# Editing a minibinder against a mechanosensitive channel

The target was the small-conductance mechanosensitive channel from Pseudomonas amygdali.

Target sequence: MLNLVGNNKIFSDTIINFSSNDFRSVELTAILPGTADEQAIIPRLKDQIARLPNVLSSPAVDVHLSSTTADFITLSVRPYCHNNHYDSVHRQTLALIRALMLNMS

Starting binder sequence: SEEIEVEADGPVSVVAVNPNNLKNFLLIVSPSNLSDDAKKKIEKLIPELLRKLAEILKKNGKGVEEIIALIREFADMILEILEEDN

Co-folded model of the target and the binder:
């Protein structure tokens, strides 16, 4: 078994070999009302998206303010995953963003 | 609370509108697996969408049906871009 984990001497080299080659970003743009509190929303999105199945911790989920206007806030949302998980991570990220935003008062 | 989804073929935006407070809305644009030209065309649509959405929101806050129609129009334009990209 390649993953004889439980020994600090081996784990870092093994992890490097498995962290590899075949990942991509899911790229979403979320458009919110200009009254939205992006300072509260951004860390909540990062934290909750990072907990979704098959979302990579490295590279970390990227959620940032990309633009503002008088009426709107635009966020860029970019979780990372292996290619074979792209569709499921994409759908789960969409559903999570909807659920969080529908609870705004 | 009710939510409204707009479906289109491919990497398509999902929209949620709170019918109790139209100023609480969410639009998602997710262009993936597209050529750079198609992505640029879709990115140019966002300012037009936002302008029209702002006009609807200024109409005393009872424009749910207008927002739905706008989102469907936006989704149709995305689908046309996707067809042209193929």
């Amino acid at each position: 078994m390649l993953n004889l984990v439980g020994n600090n001497k081996i784990f870092s080299d093994t992890i490097i070999n498995f962290s590899s080659n075949d990942f991509r970003s899911v790229e979403l743009t979320a458009i919110l009302p200009g009254t939205a509190d992006e300072q509260a929303i951004i860390p909540r999105l990062k934290d909750q998206i990072a907990r979704l199945p098959n979302v990579l911790s490295s590279p970390a989920v990227d959620v940032h303010l990309s633009s503002t206007t008088a009426d709107f806030i635009t966020l860029s949302v970019r979780p990372y995953c292996h290619n074979n998980h792209y569709d499921s991570v994409h759908r789960q990220t969409l559903a999570l963003i909807r659920a969080l935003m529908l609870n705004m008062s | 609370s009710e939510e409204i989804e707009v479906e289109a073929d491919g990497p398509v935006s999902v929209v949620a509108v709170n019918p109790n407070n139209l100023k609480n809305f969410l639009l998602i644009v997710s262009p993936s697996n597209l050529s750079d030209d198609a992505k640029k065309k879709i990115e140019k649509l966002i300012p037009e969408l936002l302008r029209k959405l702002a006009e609807i929101l200024k109409k005393n806050g009872k424009g749910v049906e207008e927002i739905i129609a706008l989102i469907r129009e936006f989704a149709d334009m995305i689908l046309e871009i996707l067809e042209e990209d193929n």

However plausible they seem, the structures and binding effects described here were computed, not measured.

## Mutant 1: positions 27 and 30

Following edits of leucine 27 to phenylalanine and serine 30 to valine, the binder was predicted to bind more weakly. Its Leu27 had rested against target Ile31, while its Ser30 had hydrogen-bonded to the target's His90 and Glu27 backbone. Valine lacks the hydroxyl for those bonds, but the mutant could not be placed reliably, leaving the cause uncertain.

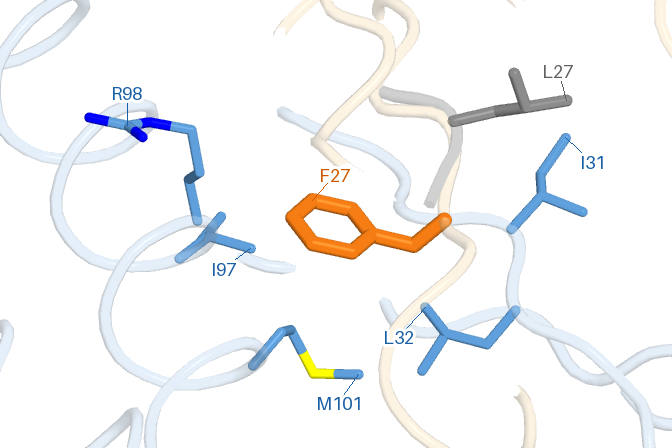
Leucine 27 to phenylalanine, with the old side chain gray, the new one orange, and target residues including Ile31 and Leu32 blue. These views use one predicted model apiece and draw its polar contacts as dashes; the text follows the consensus of the predictions, so the two can differ.

## Mutant 2: positions 25 and 33

Taken together, phenylalanine 25 to lysine and asparagine 33 to methionine appeared to disfavor predicted binding. Binder Phe25 had touched the target's Ile31, Leu32, Pro33 and Phe72, and binder Asn33 had hydrogen-bonded to target Arg24. No trustworthy complex emerged, though a charge beside that greasy patch and the loss of a polar partner could both have hurt.

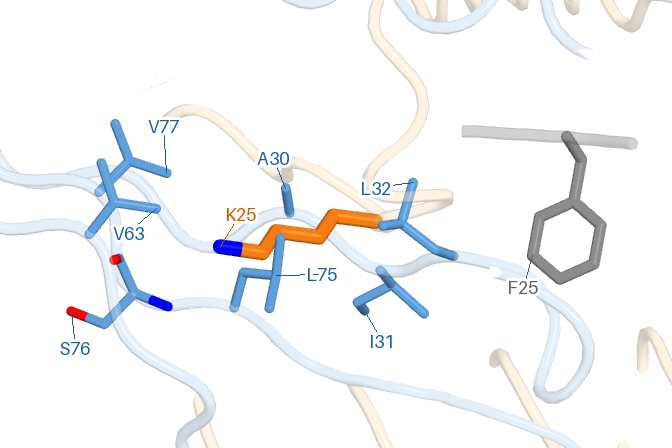
Phenylalanine 25 to lysine, overlaid on the earlier design's pose, with target Ala30, Ile31 and Leu32.

## Mutant 3: positions 3, 30, 32 and 53

With glutamate 3 changed to tyrosine, serine 30 to asparagine, serine 32 to aspartate and leucine 53 to arginine, affinity was expected to decrease. The original residues had made, respectively, a salt bridge to the target's Arg98, a hydrogen bond to its His90, and contacts with its Tyr86 and Phe72. The new binding geometry was too uncertain to show which mattered.

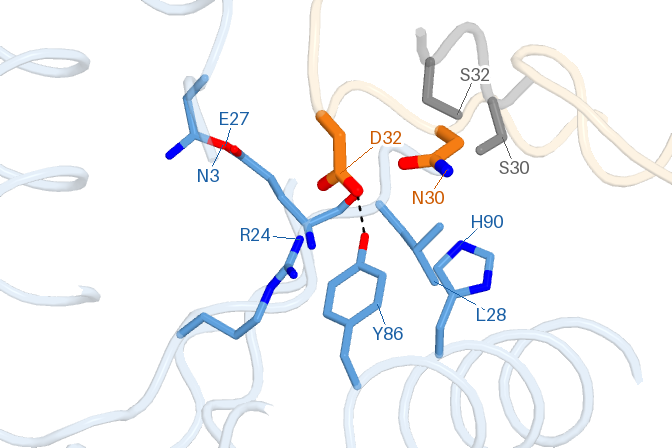
Serine 30 to asparagine and serine 32 to aspartate, with target Glu27, Tyr86 and His90.

## Mutant 4: positions 26 and 31

For the mutant combining leucine 26 to phenylalanine and proline 31 to methionine, predicted affinity rose. Binder position 26 kept target Met101 as a partner and traded the target's Ala30 and Ile97 for Leu32 and Arg98. Binder Pro31 had only grazed target Glu27, whereas Met31 formed a backbone hydrogen bond with it.

Proline lacks an amide hydrogen and constrains the chain, so replacing it may have extended the pairing between strands. The larger ring could also have helped. Both edits were kept.

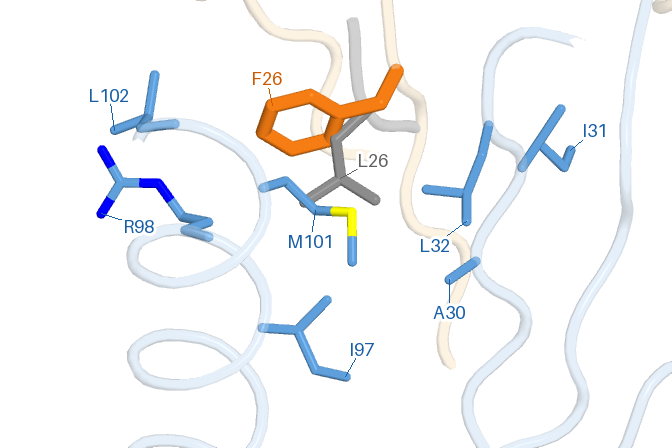
Leucine 26 to phenylalanine, with target Leu32, Ile97, Arg98 and Met101.

## Mutant 5: positions 28 and 31

Carrying isoleucine 28 to aspartate and methionine 31 to tyrosine, the binder was predicted to bind far worse than the best design so far. Its Ile28 had nestled among the target's Leu28, Leu94, Ile97 and Arg98, and its Met31 had paired with target Glu27. Burying a charge in that largely hydrophobic pocket was plausibly costly, but the mutant had no dependable placement and the tyrosine could not be excluded.

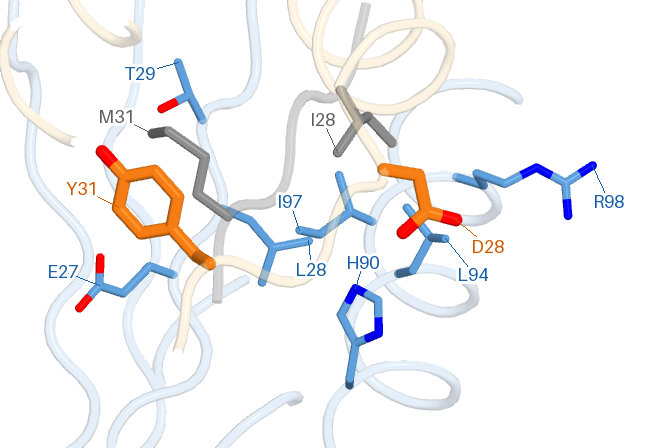
Isoleucine 28 to aspartate and methionine 31 to tyrosine, overlaid on the earlier pose, with target Glu27, Leu28, Leu94 and Ile97.

## Mutant 6: positions 28 and 46

For isoleucine 28 to leucine plus isoleucine 46 to lysine, computed binding was lower. The new leucine still touched target Leu94 and Ile97 but exchanged target Leu28 and Arg98 for Ala30. On the binder's helix, Lys46 hydrogen-bonded to target Thr29, which isoleucine had only brushed. Altered pocket fit or the cost of partly burying lysine may have outweighed that bond.

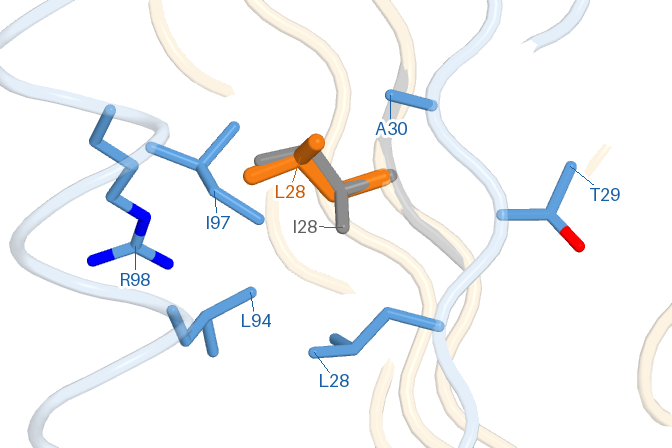
Isoleucine 28 to leucine, with target Leu28, Ala30, Leu94 and Ile97.

## Mutant 7: positions 25 and 54

Following phenylalanine 25 to valine and alanine 54 to serine, the binder was predicted to bind about as strongly as before. Its Phe25 had by now only skimmed the target, and valine did likewise. Binder Ser54 replaced simple packing against target Asp71 with a hydrogen bond, without evident net benefit. The mutant was set aside.

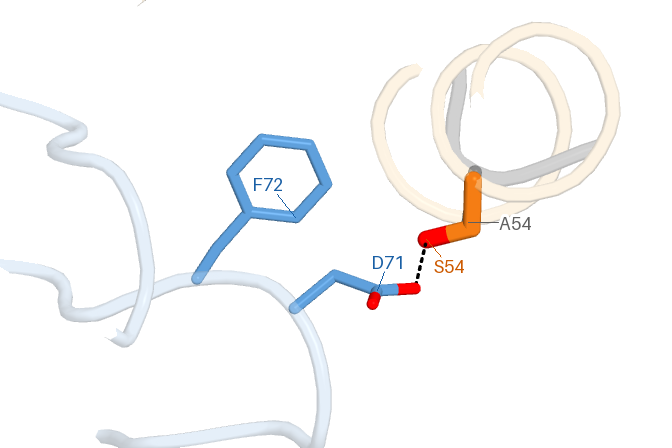
Alanine 54 to serine, with target Asp71 and Phe72.

## Mutant 8: positions 18 and 29

Taken as a pair, asparagine 18 to tyrosine and valine 29 to isoleucine appeared to favor modelled binding, and both were carried forward. The contacts did not explain why. Binder Asn18 had hardly reached target Leu102, and Tyr18 found no stable partner. Binder Ile29 simply kept valine's backbone hydrogen bond to target Thr29.

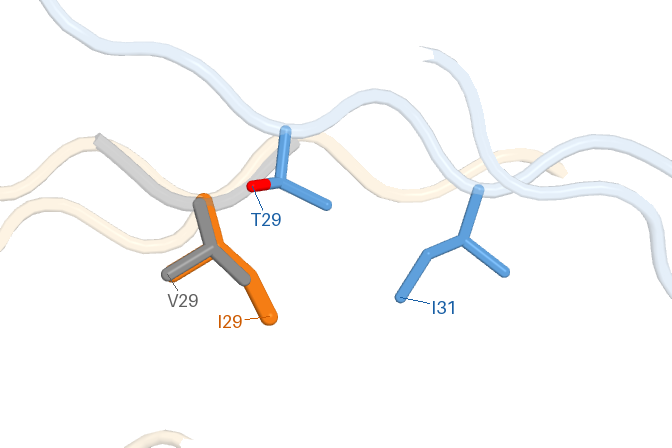
Valine 29 to isoleucine, with target Thr29 and Ile31.

## Mutant 9: positions 27 and 33

With leucine 27 changed to phenylalanine and asparagine 33 to aspartate, affinity was expected to decrease. Binder Phe27 preserved the backbone bond and packing with target Ile31, while binder Asp33 turned a hydrogen bond to target Arg24 into a salt bridge. Nothing there clearly accounted for the decline, although a salt bridge does not always repay the cost of pulling charges from water.

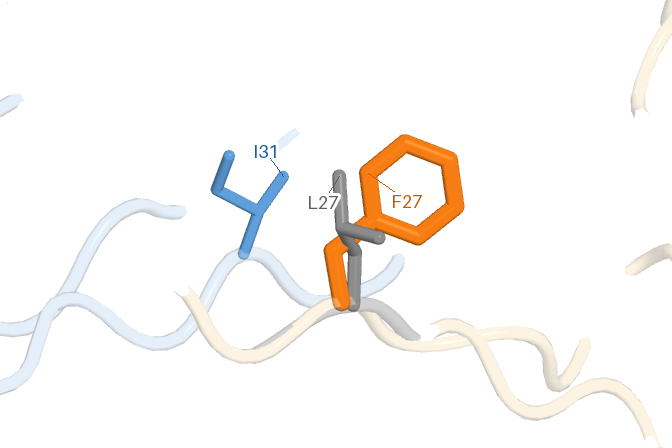
Leucine 27 to phenylalanine, with target Ile31.

## Mutant 10: positions 26 and 50

For the mutant with phenylalanine 26 to tryptophan and leucine 50 to lysine, predicted affinity fell. Binder Trp26 retained target Leu32 and Met101 but lost target Arg98 and Leu102. Binder Lys50 still lay against the target's Ile31 and Phe72 and added hydrogen bonds to its Ser67 and Thr74. The bigger ring may have fitted poorly, or the charge may have been unwelcome among hydrophobic neighbors.

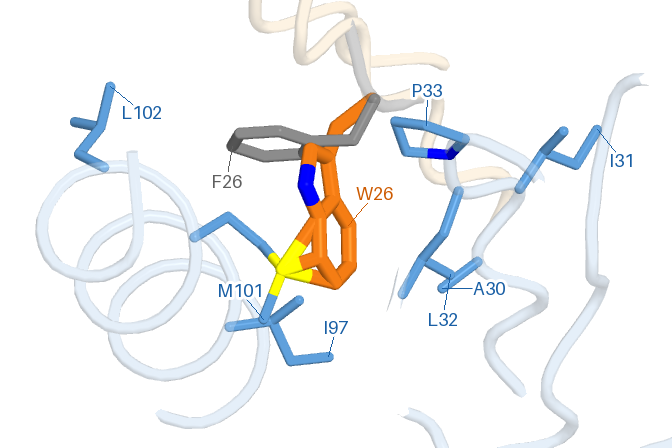
Phenylalanine 26 to tryptophan, with target Leu32, Met101 and Leu102.

## Mutant 11: positions 29 and 50

Carrying isoleucine 29 to valine and leucine 50 to phenylalanine, the binder was predicted to bind far worse, and no convincing bound arrangement emerged. Its Ile29 had paired with target Thr29, as valine did in earlier designs. That cast suspicion, without proof, on the rigid ring, which may have crowded target Ile31 and Phe72 where leucine had fitted.

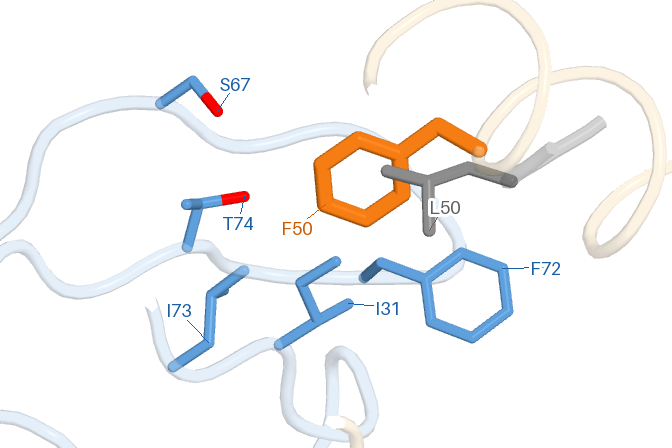
Leucine 50 to phenylalanine, with target Ile31, Phe72 and Thr74.

## Mutant 12: positions 27 and 30

For leucine 27 to valine plus serine 30 to aspartate, computed binding was roughly steady. Binder Val27 maintained the contacts with target Ile31, and binder Asp30, like serine, touched target Leu28 and hydrogen-bonded to target His90. Gains and losses elsewhere may have cancelled out, and the best design so far was unchanged.

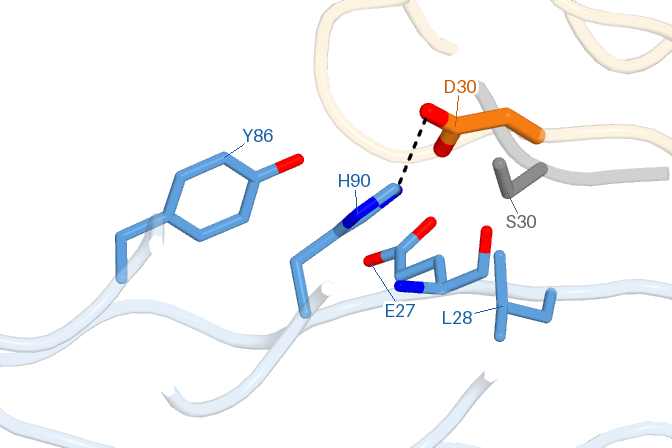
Serine 30 to aspartate, with target Leu28 and His90.

## Mutant 13: positions 24 and 30

Following asparagine 24 to arginine and serine 30 to aspartate, the binder was predicted to bind more strongly. Its position 24 swapped a contact with target Ser105 for a hydrogen bond to the backbone of target Met104. Binder Asp30 held on to target His90, and the backbone of binder Ser32 gained bonds to target Arg24 and Glu27.

Aspartate had brought no net gain in mutant 12, hinting at a role for arginine, but neither edit was tested alone. Both were retained.

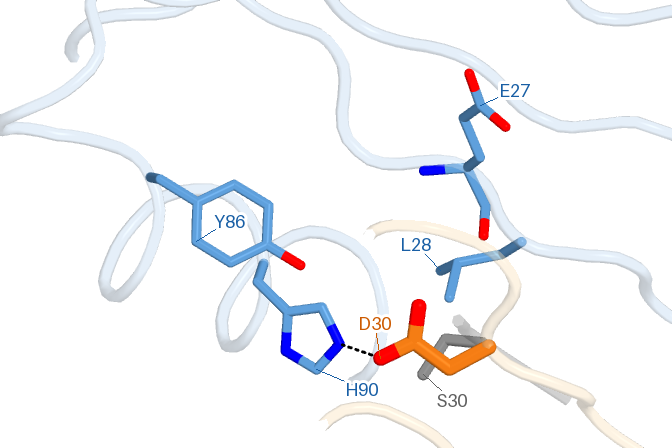
Serine 30 to aspartate, with target Glu27, Leu28, Tyr86 and His90.

## Mutant 14: positions 24 and 57

Together, arginine 24 to leucine and leucine 57 to valine appeared to disfavor predicted binding. Binder Leu24 touched target Ser105 but gave up the bond to target Met104. On the helix, binder Val57 lost leucine's contact with target Phe72, probably because it was too short. Either loss could have mattered.

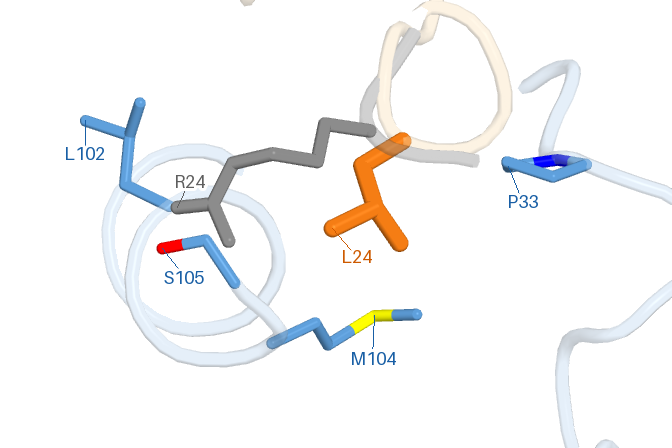
Arginine 24 to leucine, with target Met104 and Ser105.

## Mutant 15: positions 22 and 50

With leucine 22 changed to glycine and leucine 50 to asparagine, affinity was expected to drop. The polar Asn50 of the binder kept target Phe72 but lost target Ile31, and binder Asn33 lost a hydrogen bond to target Tyr86. Binder position 22 had no lasting target contact either way, though glycine may have loosened its loop.

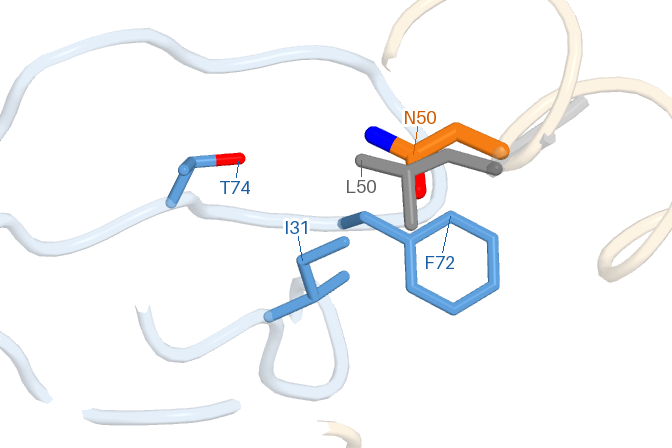
Leucine 50 to asparagine, with the old binder overlaid on the new pose, beside target Ile31, Phe72 and Thr74.

## Mutant 16: positions 4, 27, 54 and 86

For the mutant combining isoleucine 4 to valine, leucine 27 to methionine, alanine 54 to serine and asparagine 86 to glutamine, predicted affinity rose. Binder Met27 preserved the contacts with target Ile31, and binder Ser54 hydrogen-bonded to target Asp71, as in the neutral mutant 7. The other two positions made no consistent target contact before or after. Elsewhere, binder Ser13 and Val14 gained contacts with the target's helix while binder Val17 and Phe26 each lost one. No single edit could be credited, and all four were kept.

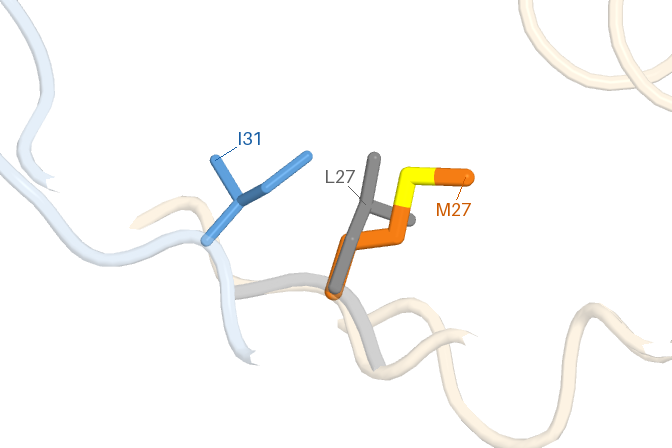
Leucine 27 to methionine, with target Ile31.

## What this target wants from a binder

Mutant 16 was the best design overall, with far better predicted binding than the start. It also carried the edits from mutants 4, 8 and 13.

Final binder sequence: SEEVEVEADGPVSVVAVYPNNLKRFFMIIDMSNLSDDAKKKIEKLIPELLRKLSEILKKNGKGVEEIIALIREFADMILEILEEDQ

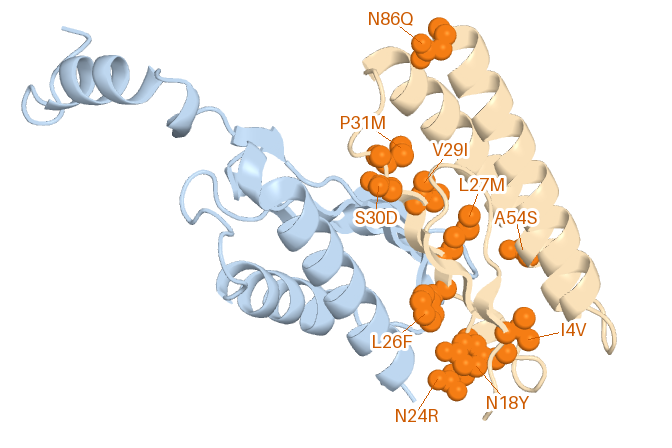
The final complex, with the target pale blue, the binder pale orange, and side chains that differ from the start as orange spheres.

The predictions favored a binder strand and adjoining loop whose backbone, at positions 27, 29, 31 and 32, paired with the target's Ile31, Thr29 and Glu27. Hydrophobic side chains reached from that strand to the target's helix: phenylalanine at 26 against target Met101 and Leu102, and isoleucine at 28 against target Leu94 and Ile97. Binder position 27 accepted leucine, valine or methionine.

Polar partners suited the edges, with serine or aspartate at binder position 30 for target His90, asparagine at 33 for target Arg24 and Tyr86, and serine as an option at 54 for target Asp71. On the binder's helix, leucines at 50, 53 and 57 covered target Phe72.

Because edits always came in groups, the warnings are inferences. The predictions disfavored mutants with aspartate or leucine at binder position 28, tryptophan at 26, phenylalanine at 27, valine at 57, or an aromatic, charged or polar replacement for the binder's Leu50.